The target is an AlpA family phage regulatory protein: MANSTINLATQRFFISDKEVRETLGISQPTLWRWTQELGFPKAVKGMRGKRPYKEFIEWAKERGMV

The starting antibody Fv, numbered sequentially along VH and VL: VH: QVQLVQSGAEVKKPGASVKVSCKASGYTFTDYAMHWVRQAPGQGLEWVGWIFLRRGKEFYAQKFRGRVTMTRDTSISTAYMELSRLRSDDTAVYYCARTLGGIFSNALAYWGRGTLVTVSS VL: QAVLTQPPSVSGAPGQRVTISCTGSSSDDFPYLLVHWYQQLPGTAPKLLIYGNNKRPSGVPDRFSGSKSGTSASLAITGLQAEDEADYYCQSLDTDLMERVFGGGTQLTVL

Backbone model:
Amino acid sequence: MANSTINLATQRFFISDKEVRETLGISQPTLWRWTQELGFPKAVKGMRGKRPYKEFIEWAKERGMV
Amino acid sequence: QVQLVQSGAEVKKPGASVKVSCKASGYTFTDYAMHWVRQAPGQGLEWVGWIFLRRGKEFYAQKFRGRVTMTRDTSISTAYMELSRLRSDDTAVYYCARTLGGIFSNALAYWGRGTLVTVSS
Amino acid sequence: QAVLTQPPSVSGAPGQRVTISCTGSSSDDFPYLLVHWYQQLPGTAPKLLIYGNNKRPSGVPDRFSGSKSGTSASLAITGLQAEDEADYYCQSLDTDLMERVFGGGTQLTVL
Repeated sequence: MANSTINLATQRFFISDKEVRETLGISQPTLWRWTQELGFPKAVKGMRGKRPYKEFIEWAKERGMV
Repeated sequence: QVQLVQSGAEVKKPGASVKVSCKASGYTFTDYAMHWVRQAPGQGLEWVGWIFLRRGKEFYAQKFRGRVTMTRDTSISTAYMELSRLRSDDTAVYYCARTLGGIFSNALAYWGRGTLVTVSS
Repeated sequence: QAVLTQPPSVSGAPGQRVTISCTGSSSDDFPYLLVHWYQQLPGTAPKLLIYGNNKRPSGVPDRFSGSKSGTSASLAITGLQAEDEADYYCQSLDTDLMERVFGGGTQLTVL
């Protein structure tokens, strides 16, 4: 269900590292540094290159990026 | 409509403190950060810091750490910036600004009209 | 690091096209950074003109456009009008300091 008119369209579980970088305007080395040093959400266990979406949103809010 | 209404102009002596307010309306105050940007007469824009309004977490540009404090009162949808130990080169218009939102950009889409703070001996 | 350099001034005649450059000091980060542009009319607060390199907020005419390549971003204004006479600022992020950084500003004169 890709339609924005249902509740599932507002529930997003994962975001790729690529989309994180493009959304925030950062390099992969910067994303890695922010993960190690600034508490950016770690990749989901067992899912390389995927970050938990809800935690990403909260981290961004807590950093003045929204 | 989003509106940011700032407090009036201030005149201060060196060594004093100033507290500028920014009252927000037209959106959910606690969902966003409030940024502060200043502009000395005839000069460019200079970022001072932000405060995330739900939890009161703040971050200041290195230049202002130790002299600036950003707070808010969520019951009246008002953000504050206080600058202490004023000196003449703190003379500037101080703006509050809110991000565009929804796309996690650092773009500042909504601005107050500014508060002129004049520091003179 | 994270210094944004703009020309101090540019000028153009009504109807012409002008560009304003914004050059980042860091070749490592700038190609990835999002650049935003603000217009400041005399005596007024800045107004967001372009965000995310090339996007226009609602209400900004399409004669304003942004682009970014390598270490430089550009604001283009076509069909130049007298009311475009203003100061223009680019803005981005210093990812090491986590600070927002503005360019020094460009004064546009319409002749």

All structures and binding effects here are computed estimates that would need confirming by experiment.

Q: What is the expected binding outcome of VH K57H with VL T95I?

A: Probably much weaker binding. VH K57 sits near the like-charged target R63, while VL T95 rests against target T30 and W34 and hydrogen bonds through its backbone to R33 and W34. The variant cannot be placed reliably, and either change could be responsible. The starting design remains the template.

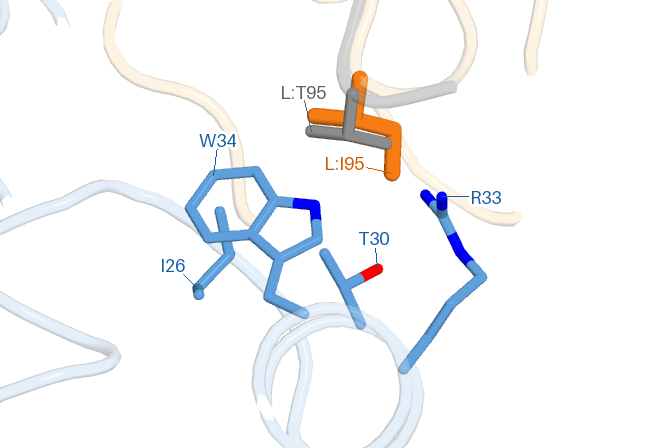
VL T95I, with the old side chain in gray, the new in orange, and target I26, T30, R33 and W34 in blue. Throughout, dashed lines are the polar contacts of just the one model drawn; a bond that most other predictions lack is treated as absent in the text.

Q: Would VL M98A hurt the binder's grip?

A: Yes, predicted binding falls sharply. The methionine lies against target W34 and L38, and the alanine version finds no convincing fit. A lone methyl group is probably too short to cover this hydrophobic patch.

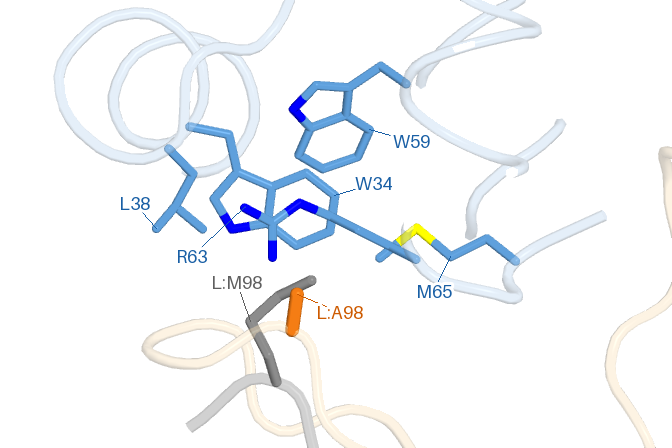
VL M98A with target W34, L38, W59, R63 and M65.

Q: Do VL Y32Q and VL R100I compromise binding relative to the template?

A: Yes, the predicted loss is large. The tyrosine covers target I26 and S27, and the arginine hydrogen bonds to the backbone of target R63 and G64. With both replaced, the complex is too uncertain to show what fails.

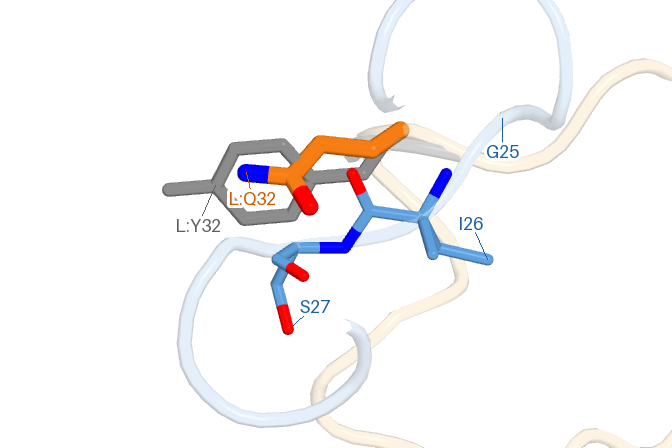
VL Y32Q with target G25, I26 and S27.

Q: What should we expect from VH W50E?

A: Probably greatly diminished binding. The tryptophan spans target E62, R63 and G64 and hydrogen bonds to the R63 backbone. No dependable structure emerges for glutamate, which plausibly gives up that broad surface while putting negative charge near E62.

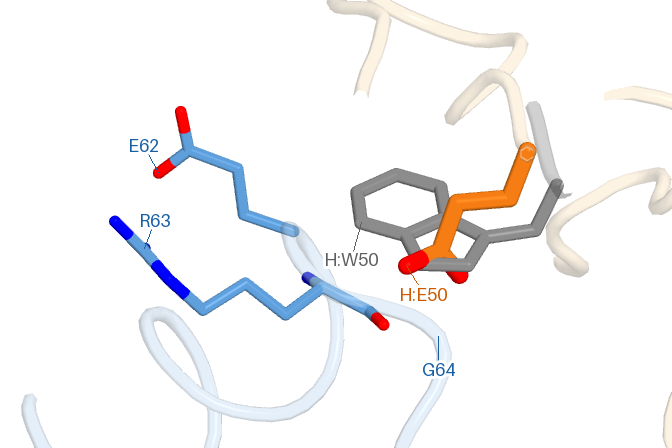
VH W50E with target E62, R63 and G64.

Q: Would VH Y32F loosen the binder's hold?

A: No, predicted binding holds about steady. Both rings only graze target V66, suggesting the hydroxyl contributes little. The template keeps its tyrosine.

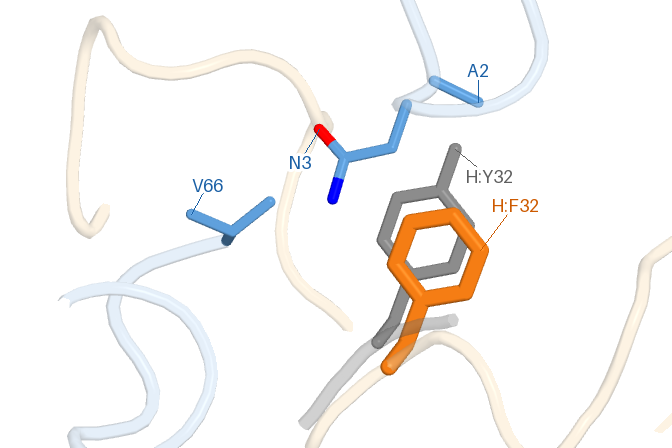
VH Y32F with target A2, N3 and V66.

Q: Does VL D29F compromise binding?

A: Yes, it is predicted to. Aspartate and phenylalanine alike just brush target S27 and T30, so the ring may add hydrophobic surface without burying it. Elsewhere VH R55 settles against target E62, apparently without making up the difference.

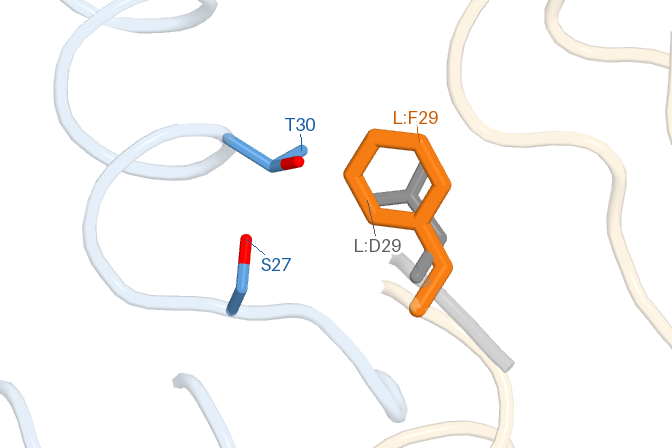
VL D29F with target S27 and T30.

Q: What is the expected outcome of VH R55K with VL L34Q?

A: Probably far weaker binding. The arginine forms a salt bridge with target E62, and the leucine leans on target G25. Lysine keeps the charge and glutamine adds polarity, but their contacts are uncertain and this round cannot separate their effects.

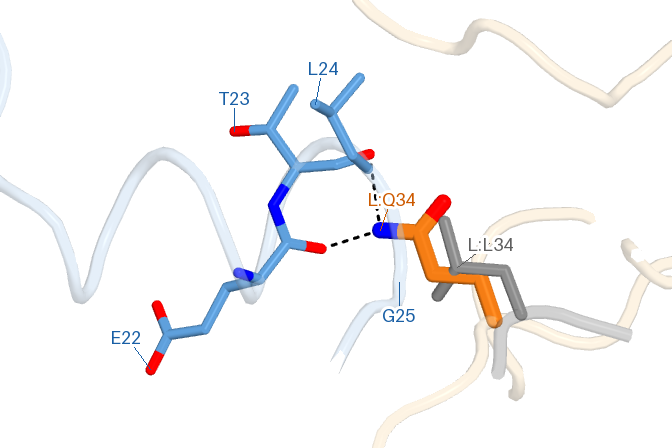
VL L34Q with target E22, T23, L24 and G25.

Q: Would VH S105Q with VL R100K hurt the grip?

A: Yes, modelled binding weakens. The serine lightly touches target M65, beside the R63 and G64 backbone that the arginine bonds to. Glutamine needs more room and lysine has a different bonding geometry, but without a trustworthy structure either explanation is a guess.

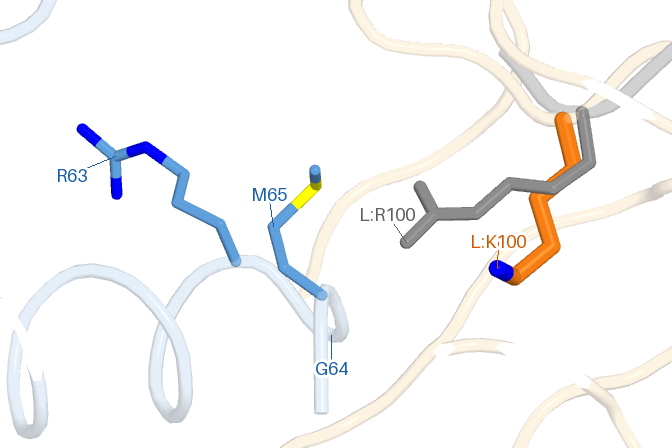
VL R100K with target R63, G64 and M65.

Q: Does VH F104V compromise binding relative to the template?

A: No, it's a predicted improvement. This CDR-H3 phenylalanine contacts target T23, F56, I57, A60 and V66. Valine keeps only T23, F56 and A60, all on helices, so a compact hydrophobic group may fit more comfortably despite touching less. The change joins the template.

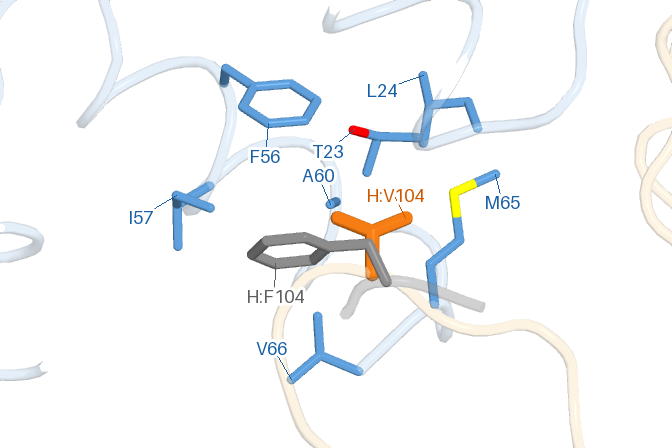
VH F104V with target T23, F56, I57, A60 and V66.

Q: What should we expect from VL Y32L?

A: A large drop in predicted binding. Leucine still meets target I26 and S27, as tyrosine does, so the contacts alone don't explain it. A flat ring may suit this loop better than a branched chain.

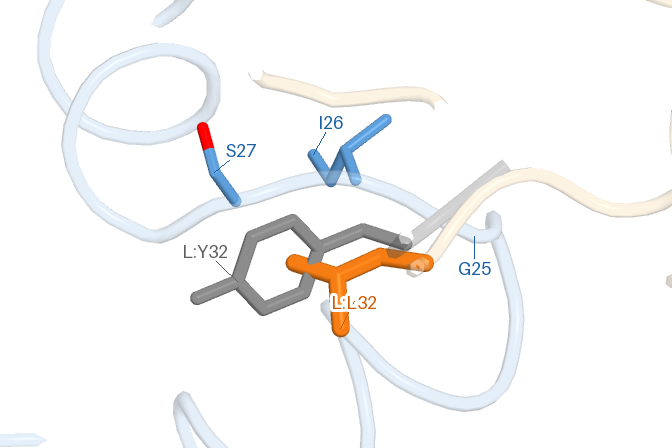
VL Y32L with target G25, I26 and S27.

Q: Would VH F52Y weaken the binder's hold?

A: No, it is predicted to strengthen it. Either ring lies against target K61 and E62, where a hydroxyl may suit the charged surroundings. VH R54 also no longer sits close to target K61, which could ease repulsion. The template takes the tyrosine.

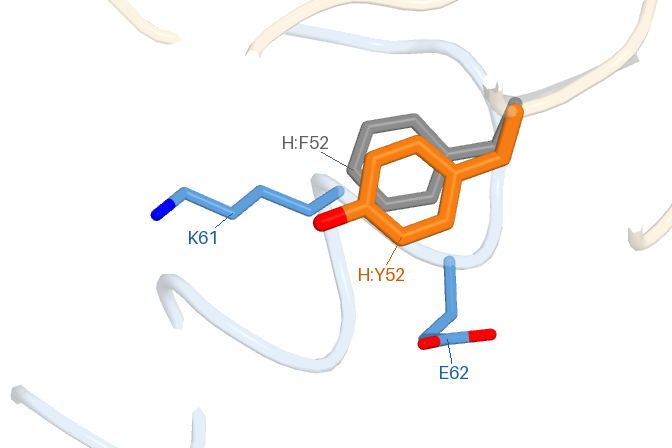
VH F52Y with target K61 and E62.

Q: Does VL Y32F set binding back?

A: Yes, computed binding is weaker. Phenylalanine preserves the contacts with target I26 and S27. Its loss is milder than leucine's, suggesting that both ring and hydroxyl matter, though no specific contact accounts for the hydroxyl.

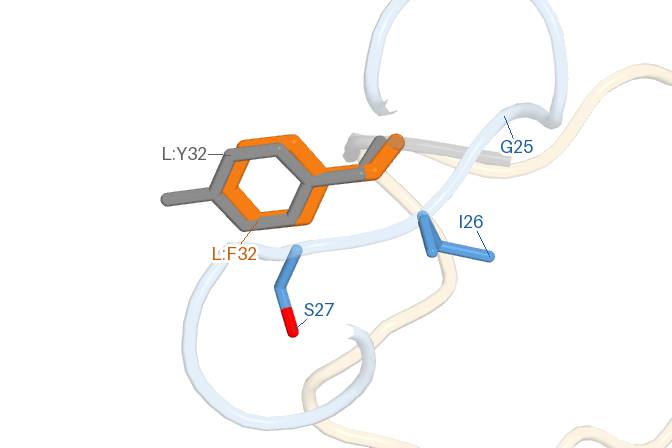
VL Y32F with target G25, I26 and S27.

Q: What is the expected outcome of VH R55K with VL R100W?

A: Probably about the same binding. Lysine keeps the salt bridge to target E62 and adds another to E58. Tryptophan trades hydrogen bonds to the target R63 and G64 backbone for packing against G64 and M65. The changes may each be neutral or may cancel, and neither is kept.

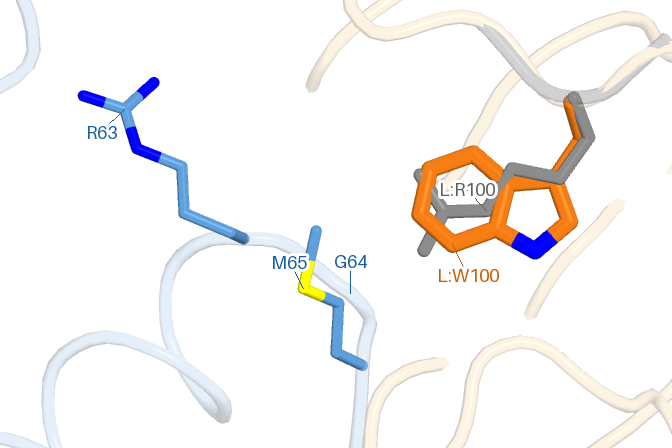
VL R100W with target R63, G64 and M65.

Q: Would VH Y52W with VH T99N hurt the grip?

A: Yes, severely, by prediction. Tryptophan retains the contacts with target K61 and E62. Asparagine keeps threonine's hydrogen bond to the target V66 backbone but loses its packing there.

Nearby, VH Y32 loses its packing against target V66, and VH A33 loses both its G64 packing and its backbone bond to V66. That loosening may outweigh new contacts from VL D29 to target S27 and VL M98 to target R63, though neither change can be singled out.

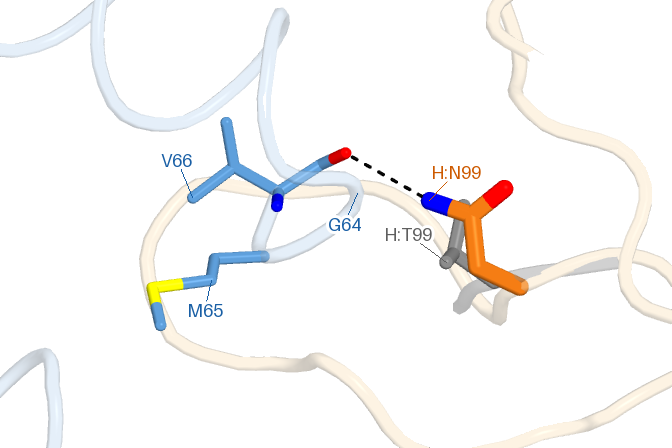
VH T99N with target G64, M65 and V66.

Q: Does VL L34T compromise binding?

A: Yes, predicted binding is far weaker. Leucine sits snugly on target G25, whereas threonine only skims E22, L24 and G25, probably lacking the reach. VH A33 also loses its backbone bond to target V66, although VH H35 and VL D29 gain contacts with target G64 and S27, respectively.

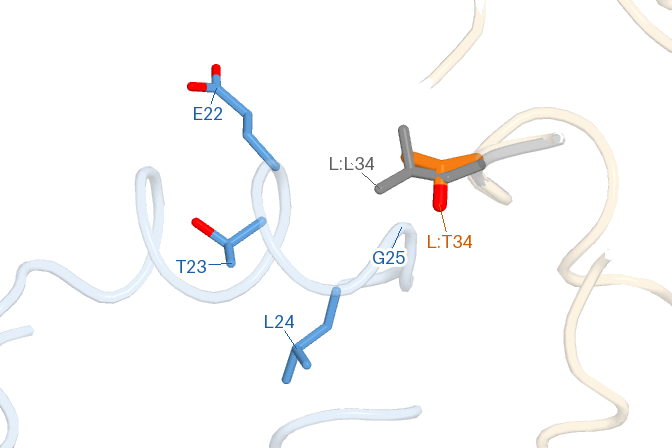
VL L34T with target E22, T23, L24 and G25.

Q: What should we expect from VH Y32V with VL D96I?

A: Improved predicted binding. Valine rests against target V66, as tyrosine does in the current template. Isoleucine gives up aspartate's salt bridge and hardly reaches target R33. That bridge seems dispensable, but the contacts don't reveal where the gain comes from. Both changes enter the template.

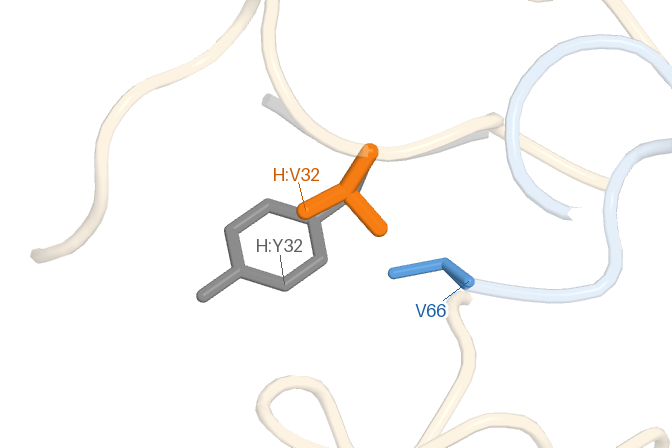
VH Y32V with target V66.

Q: Would VL L34R hurt the binder's grip?

A: Yes, it is expected to weaken binding. Leucine now nestles against target L24 and G25. Arginine keeps G25 and hydrogen bonds to the target E22 backbone, while VL D29 gains a bond to the target S27 backbone. These apparently don't repay the lost hydrophobic fit at L24, and leucine stays.

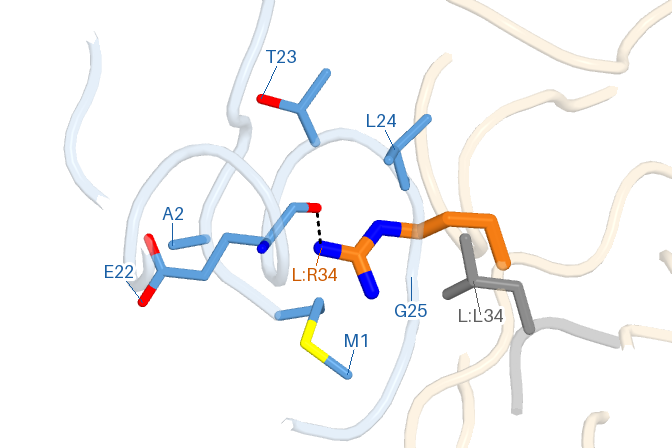
VL L34R with target E22, T23, L24 and G25.

The best design carries VH Y32V, VH F52Y, VH F104V and VL D96I. It has a confidently modelled interface and is predicted to bind far better than the start: VH: QVQLVQSGAEVKKPGASVKVSCKASGYTFTDVAMHWVRQAPGQGLEWVGWIYLRRGKEFYAQKFRGRVTMTRDTSISTAYMELSRLRSDDTAVYYCARTLGGIVSNALAYWGRGTLVTVSS VL: QAVLTQPPSVSGAPGQRVTISCTGSSSDDFPYLLVHWYQQLPGTAPKLLIYGNNKRPSGVPDRFSGSKSGTSASLAITGLQAEDEADYYCQSLDTILMERVFGGGTQLTVL

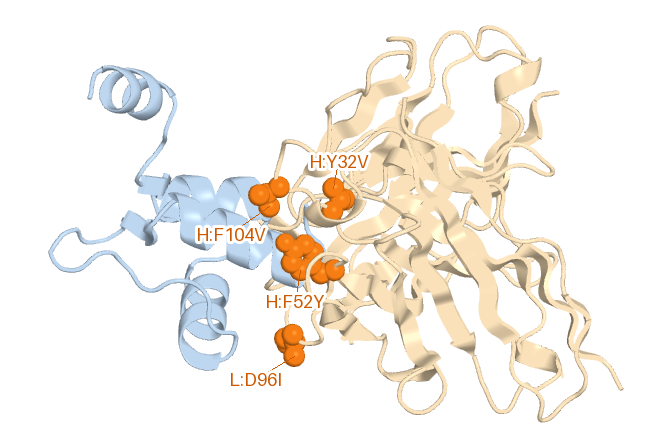
The final complex, with the target pale blue, the binder pale orange and the changed side chains as orange spheres.

For this target, the predictions favor a binder that holds the C-terminal stretch from R63 to V66 largely by its backbone. VH A33, H35, W50, T99 and S105 supply hydrogen bonds there, along with VL R100, where tryptophan is tolerated alongside VH R55K. Against the target's helices, they favor a compact hydrophobic residue at VH 104, tyrosine at VH 52, and a positive charge at VH 55 facing target E62.

At the target's L24 to S27 stretch, the preferred residues are tyrosine at VL 32 and leucine at VL 34. VL L93, T95 and M98 cover target W34, with position 98 apparently needing a long hydrophobic side chain.

The predictions argue against shortening VL M98, putting an acid at VH 50, making VL 34 polar or charged, removing the ring or hydroxyl of VL Y32, or placing phenylalanine at VL 29. They also caution against chasing extra contacts, since a side chain that touches less can fare better.